Substitutions in a minibinder against a Berkelbacteria deaminase

A histidine at the end of a target helix lay at the centre of this site, ringed by side chains from both helices of a 90-residue minibinder. The target was a CMP/dCMP-type deaminase domain-containing protein from Berkelbacteria bacterium.

Target sequence: MNVLHGAKGMKAERYFREAAELARHATCLRGRGGSVIVSNSTIIGRGYNSPPANLESNRTCLNEYPGTEKPRFDRTCCVHAEWRAILDAVAHHPDQLAGSRIYYVRINDRGEIEHAGQPYCTACSRLALEAGIAEFALWHERGMTAYDTAEYDRLSYAFFLTR

Starting binder: NPELEKRLAELIAEKEKIDDQSLPLYREMKKAYLAGKAYEKEGSEEALRKAAEKEAEGQRAHAQMEEKYGEWRVVDAQIDDVREQIRAAN

Predicted structure:
Amino acid sequence: MNVLHGAKGMKAERYFREAAELARHATCLRGRGGSVIVSNSTIIGRGYNSPPANLESNRTCLNEYPGTEKPRFDRTCCVHAEWRAILDAVAHHPDQLAGSRIYYVRINDRGEIEHAGQPYCTACSRLALEAGIAEFALWHERGMTAYDTAEYDRLSYAFFLTR
Amino acid sequence: NPELEKRLAELIAEKEKIDDQSLPLYREMKKAYLAGKAYEKEGSEEALRKAAEKEAEGQRAHAQMEEKYGEWRVVDAQIDDVREQIRAAN
């Protein structure tokens, strides 16, 4: 992983802020995220999390779970911002996915960017690997960070080994 | 090119205005859906009627958010076009 400094940091900040703007249109009731995929300084894919196909009949954000188990993202989250960004890029810019960078950010209820925790989403990491995306970027409290996508995948699996 | 940079700034401001309009719609949608779930748990005939009313309120707010996202997409595409023109001019 590489913390992004200087001009690379300023450029990354722009893309994180673009992703945050997308997140302001997300309709998930548990948490809102936005994602952009960038190749050669061009955004080639955009997404935010919402019910599948933006149909309210597909909403699962208010579903209750048995017992005291915490909701899993794959059961309570709408379609992930990263998934929608990847699908968008596949549909419109398929030749530019290889070597690209995906950015992901969450926002609070005031629309403000939240600093990311550790990588944990193996559904997103595996799809990014499949798409040929070279880097996965998060904005941690310590700084904006680009991971090799393979490293991001390993860290996402390791998250569950220590929890 | 000063004219392109001015146009870009205007489009960015327009996109931010749309973002600001979406935030209260999200809050209204969330409030309505949560109220509807609370009425469902009460379970009386009257509460179930109120639950349906709140769900409809939530769906209307969601539809307004979809309209705002449509407007946002148009402005965002215009921004992409202007950024390309700036790049081509350099």

All structures and outcomes here came from computation, and none was measured. Each candidate was built on and compared with the reference, meaning the best design up to that point.

The first candidate carried M65G in binder helix 2, where methionine had rested against that histidine, target H25, and nearby T27. The substitution was expected to lower affinity sharply. No reliable bound arrangement emerged, probably because glycine removed central packing and loosened the helix. The starting design remained the reference.

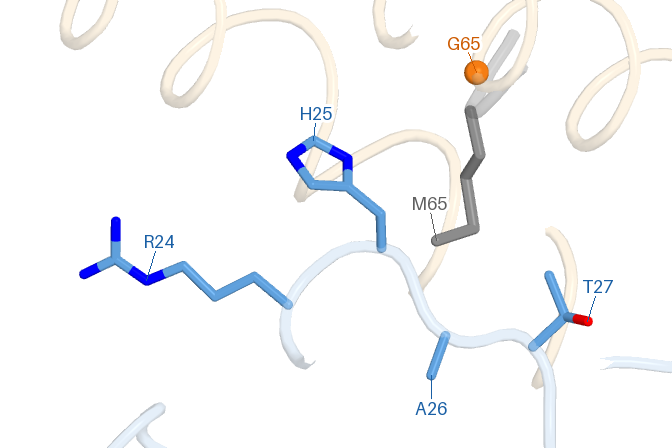
Binder M65G near target H25 and T27, with the old side chain gray, the new one orange and target residues blue. The close-ups each come from a single predicted structure, whose polar contacts are dashed; the text goes by what most predictions agree on, which may be fewer bonds.

D19W replaced a helix 1 aspartate that lay against target R24, hydrogen-bonded to H25 and sat near the like-charged E21. Introducing it gave a decline in predicted binding. Tryptophan reached target R24 and G111, but binder S22, K30 and Y33 lost polar contacts, suggesting that its bulk unsettled the helix. It was dropped.

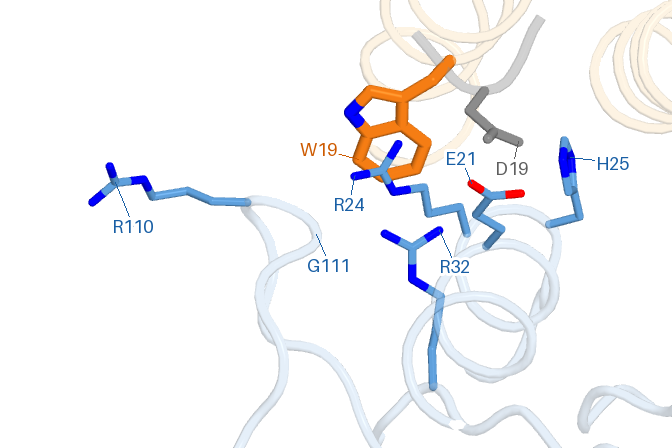
Binder D19W with target E21, R24, H25 and G111.

K37Y changed a helix 1 lysine that leaned on L62 in a target loop. Compared with the reference, it was predicted to reduce affinity greatly and was discarded. Tyrosine still met L62, and binder D19 gained a salt bridge to target R24, so the contacts did not explain the loss.

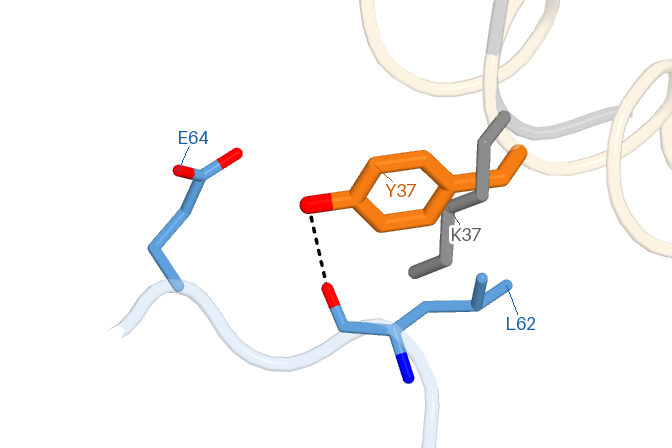
Binder K37Y beside target L62 and E64.

K37Q replaced the same lysine beside target L62. Computed against the reference, the outcome was flat for binding, and lysine stayed. Glutamine only grazed target C61 and L62, which suggested that close packing here contributed little.

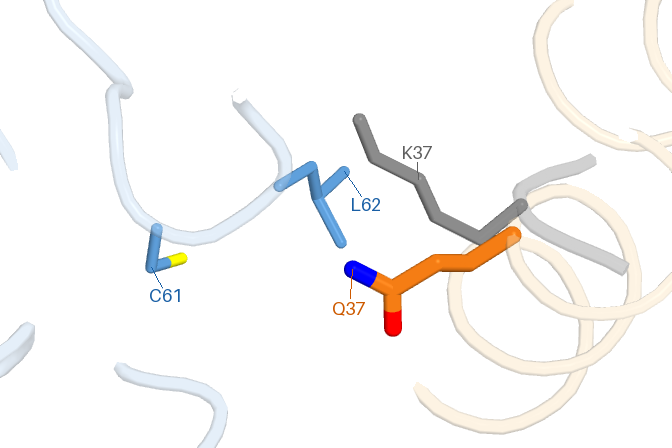
Binder K37Q beside target C61 and L62.

The next candidate paired D20N in helix 1, where aspartate had skimmed target R24, with Y69F in helix 2, where tyrosine had lain against target H25 and Y48. The predicted outcome for engagement of the target was an improvement, and this became the reference. N20 held no lasting contact, while F69 kept both ring partners. Removing a negative charge near an acidic stretch of target helix, or a hydroxyl that is costly to bury, may have helped, but the two effects were not separated.

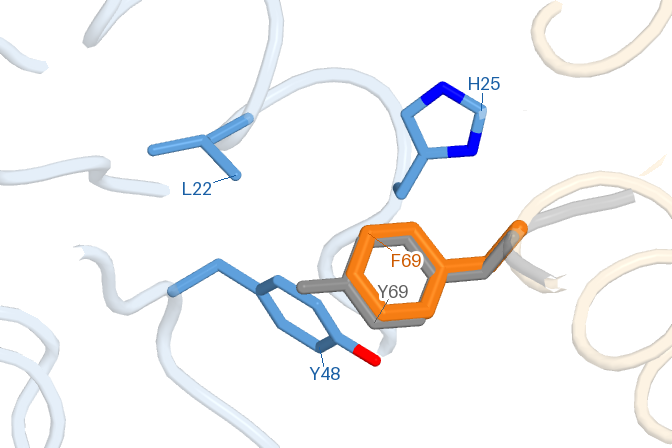
Binder Y69F among target L22, H25 and Y48.

D19A shortened the aspartate that still hydrogen-bonded to target H25 close to E21. For this binder, it was predicted to help binding and was carried forward with D20N and Y69F. Alanine fitted against target E21 and R24, while binder E16 gained a salt bridge to R24 and binder W72 a hydrogen bond to E21. Relief of charge repulsion probably outweighed the lost bond to H25.

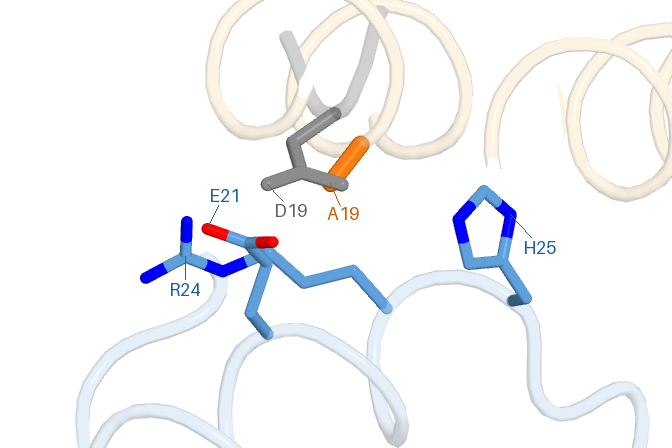
Binder D19A facing target E21, R24 and H25.

A19K and K30R came together in helix 1, replacing the alanine against target E21 and R24 and a lysine that touched target L29 and paired with D109. They were expected to lower affinity substantially and were not kept. K19 sat beside the positive R24, R30 bonded to the L29 backbone without bridging to D109, and binder K15 and E16 each lost a salt bridge. Disrupted charge pairing at either site could have been responsible.

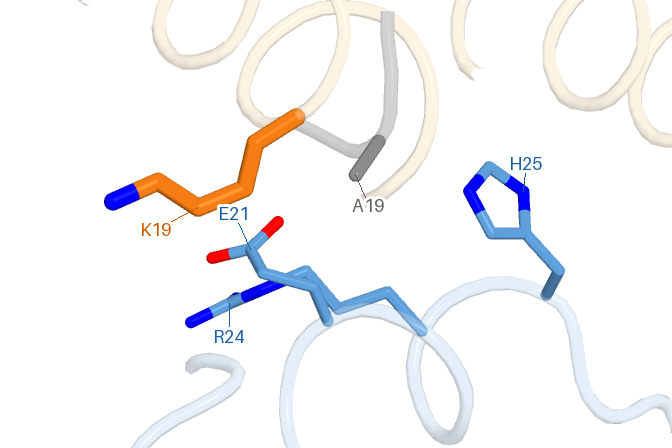
Binder A19K facing target E21, R24 and H25.

A19L changed the same alanine, while F69Y restored the hydroxyl on the ring against target H25 and Y48. Introducing both gave a steep decline in modelled binding, so the reference stood. L19 added contact with target H25 and Y69 with target L22, but binder S22 lost its hydrogen bond to H25. The extra contacts may have reflected crowding around the histidine.

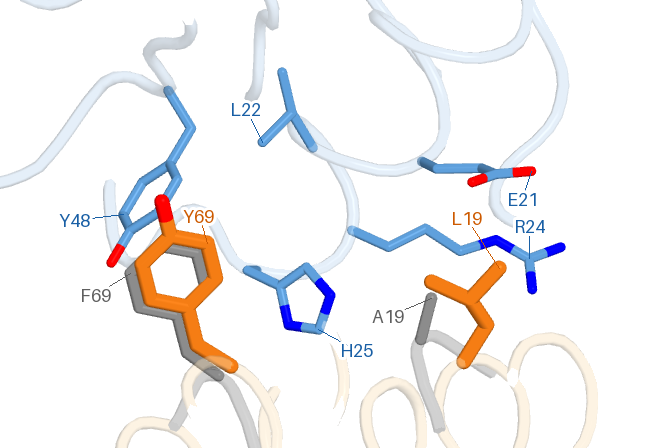
Binder A19L and F69Y with target E21, L22, R24, H25 and Y48.

K37Y, beside target L62, was then combined with F69T, at the ring against target H25 and Y48. Relative to the reference, the pair was predicted to reduce affinity and was set aside. Y37 retained L62, while T69 hydrogen-bonded to H25 but no longer reached Y48. Lost aromatic packing was a plausible cost, although K37Y had already been unfavorable alone.

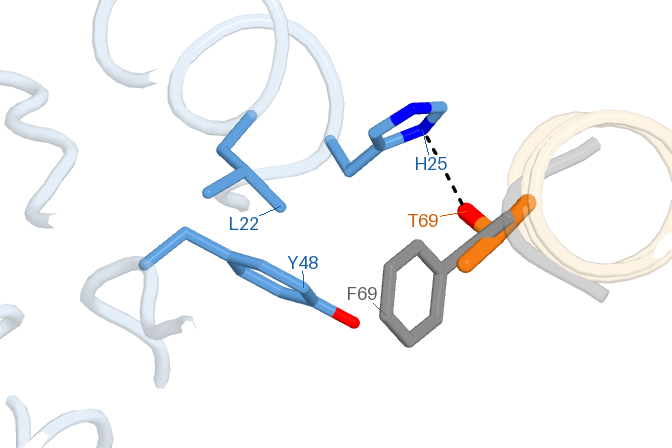
Binder F69T among target L22, H25 and Y48.

S22R replaced the helix 1 serine that hydrogen-bonded to target H25. The computed outcome was strongly negative for binding, and serine was retained. Arginine bonded to H25 and to the target backbone at R24 and H25, but binder M65 lost its packing on the histidine and binder K15 its salt bridge to target E21. The long side chain apparently made its bonds at its neighbours' expense.

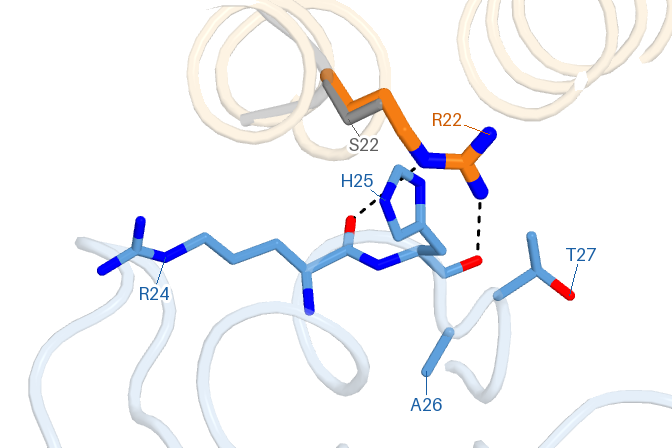
Binder S22R beside target R24, H25, A26 and T27.

E16Q neutralized a helix 1 glutamate that paired with target R24 but also lay near target E21. The predicted outcome for target engagement was essentially no change, and the reference held. Glutamine only brushed E21, so losing an attraction and a repulsion together may have balanced out.

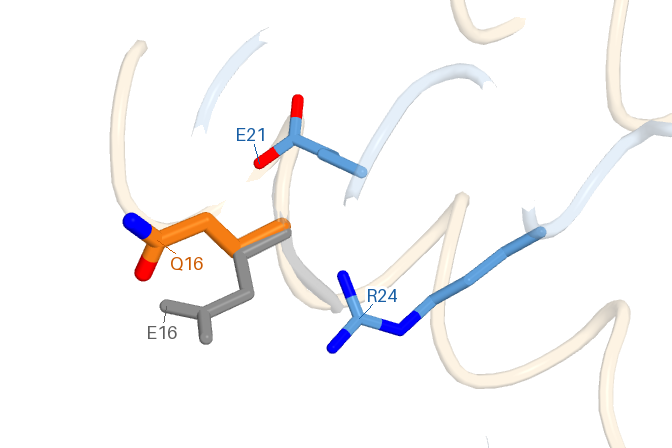
Binder E16Q near target E21 and R24.

K68S shortened a helix 2 lysine in marginal contact with target H25. For this binder, it was modelled as binding-neutral and was not adopted. Serine made equally little contact, consistent with a peripheral position.

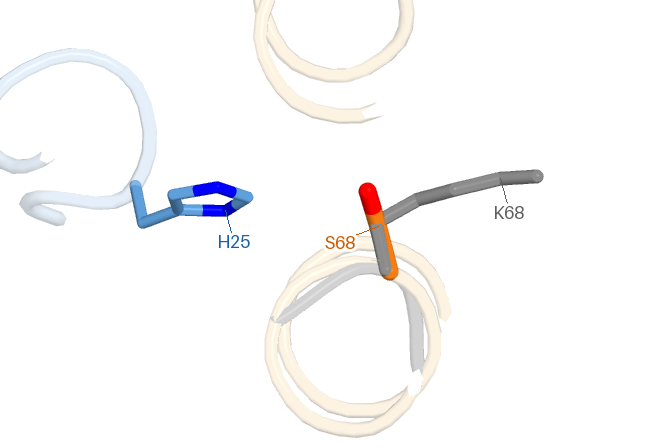
Binder K68S near target H25.

F69Y and W72Y altered neighbouring rings on helix 2. Phenylalanine had touched target H25 and Y48, while tryptophan had covered target E21, L22, H25 and R46 and hydrogen-bonded to E21. The pair was expected to leave affinity intact, so the reference was unchanged. The tyrosines kept all these contacts except R46, suggesting that another aromatic pair could cover the patch.

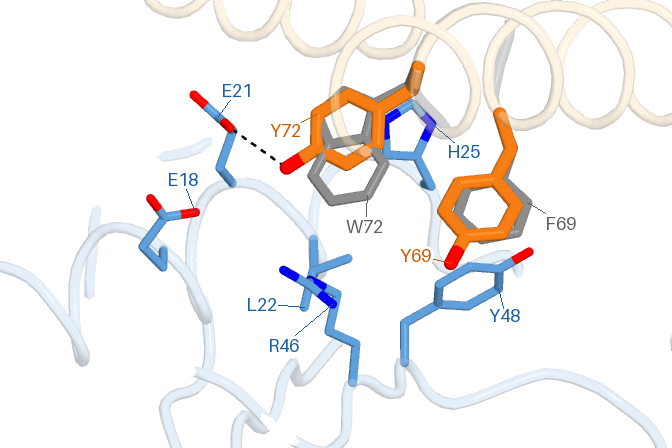
Binder W72Y and F69Y with target E21, L22, H25, R46 and Y48.

I18L changed a helix 1 residue at the fringe of target H25, and D76I replaced a helix 2 aspartate that bridged to target R46 near E18. Introducing them gave no real shift in predicted binding, and neither was kept. L18 stayed marginal and I76 rested on R46. Nonpolar contact and reduced repulsion from E18 may have offset the missing salt bridge.

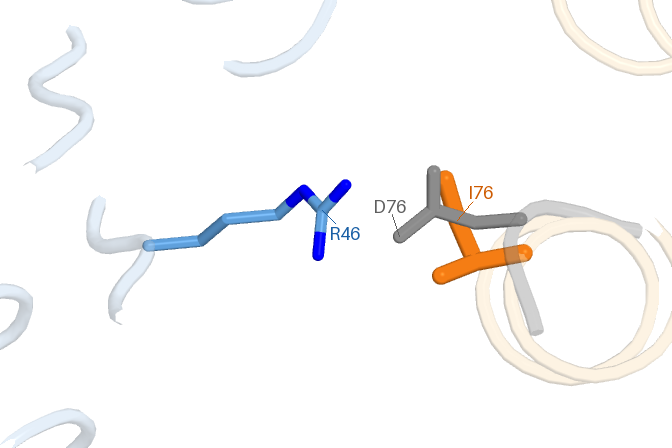
Binder D76I beside target R46.

R27N replaced a helix 1 arginine that hydrogen-bonded to the backbone of target D109. Compared with the reference, it was predicted to preserve affinity, and arginine stayed. Asparagine scarcely reached D109, and binder K30 lost its salt bridge there, implying that these links to the loop were dispensable.

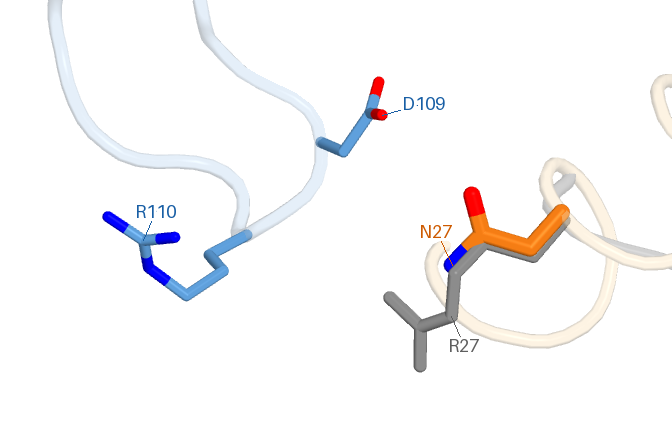
Binder R27N near target D109 and R110.

Y26L removed a helix 1 tyrosine that lay on target T27 and R32 and bonded to the C28 backbone. With it came H62R, at a helix 2 histidine that touched target T27 and hydrogen-bonded to E56. Computed against the reference, the outcome was strongly negative for binding, and both were rejected. L26 kept the packing without the backbone bond. R62 left T27 and formed a salt bridge with E56, but approached the positive target R59, and the binder shifted on the target. Either substitution could have spoiled the fit.

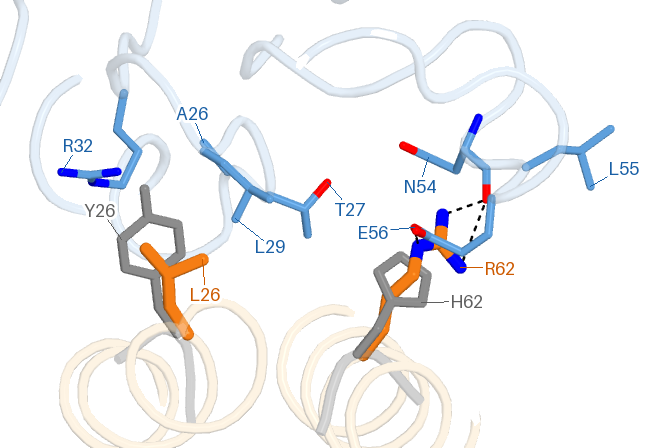
Binder Y26L and H62R with target T27, R32, N54 and E56.

M29T in helix 1 and M65N in helix 2 replaced methionines that both touched target T27, with M65 also meeting H25. The predicted outcome for engagement was a large loss, and the reference stood. Neither shorter, polar residue held a stable target contact. As with M65G, missing central packing was the likely cause, though the share due to M29T was unknown.

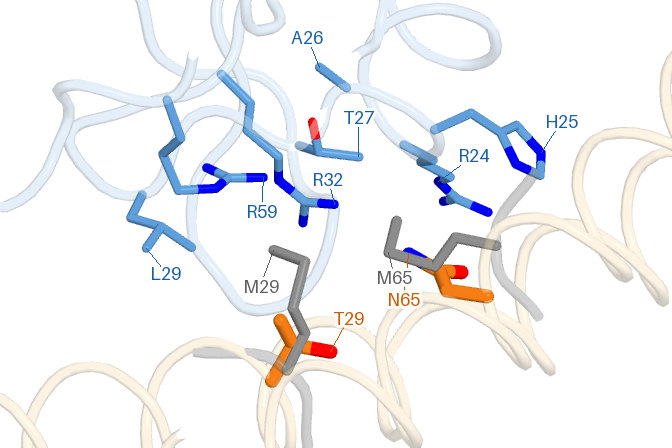
Binder M65N and M29T around target H25, A26 and T27.

The best design overall carried D19A, D20N and Y69F. It had a confidently modelled interface and was predicted to bind far better than the start.

Final binder: NPELEKRLAELIAEKEKIANQSLPLYREMKKAYLAGKAYEKEGSEEALRKAAEKEAEGQRAHAQMEEKFGEWRVVDAQIDDVREQIRAAN

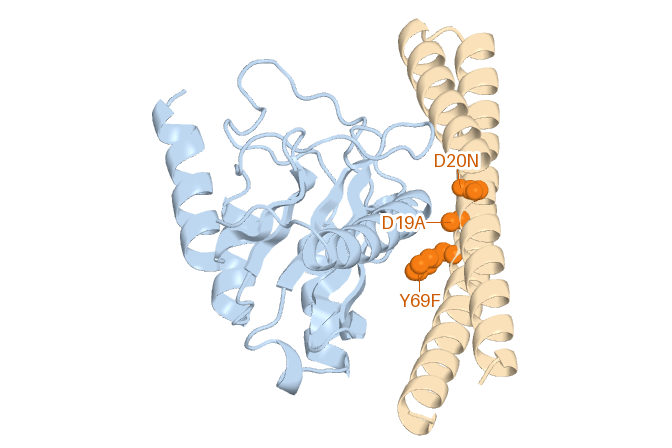
The whole final complex, with the target pale blue, the binder pale orange and side chains that differ from the start as orange spheres.

Taken together, the predictions favored a binder that enclosed target H25 and T27, using methionine at 65 and possibly 29, aromatic rings at 69 and 72, and a small hydrogen-bonding serine at 22. They favored alanine at binder position 19, opposite target E21 and R24, and the combination of N20 with F69. Binder Y26 and H62 were best retained, though they were tested only together, while positions 16, 18, 27, 68 and 76 tolerated the substitutions tried. The changes to avoid were larger or charged residues at 19, arginine at 22, tyrosine at 37 and short side chains at 65.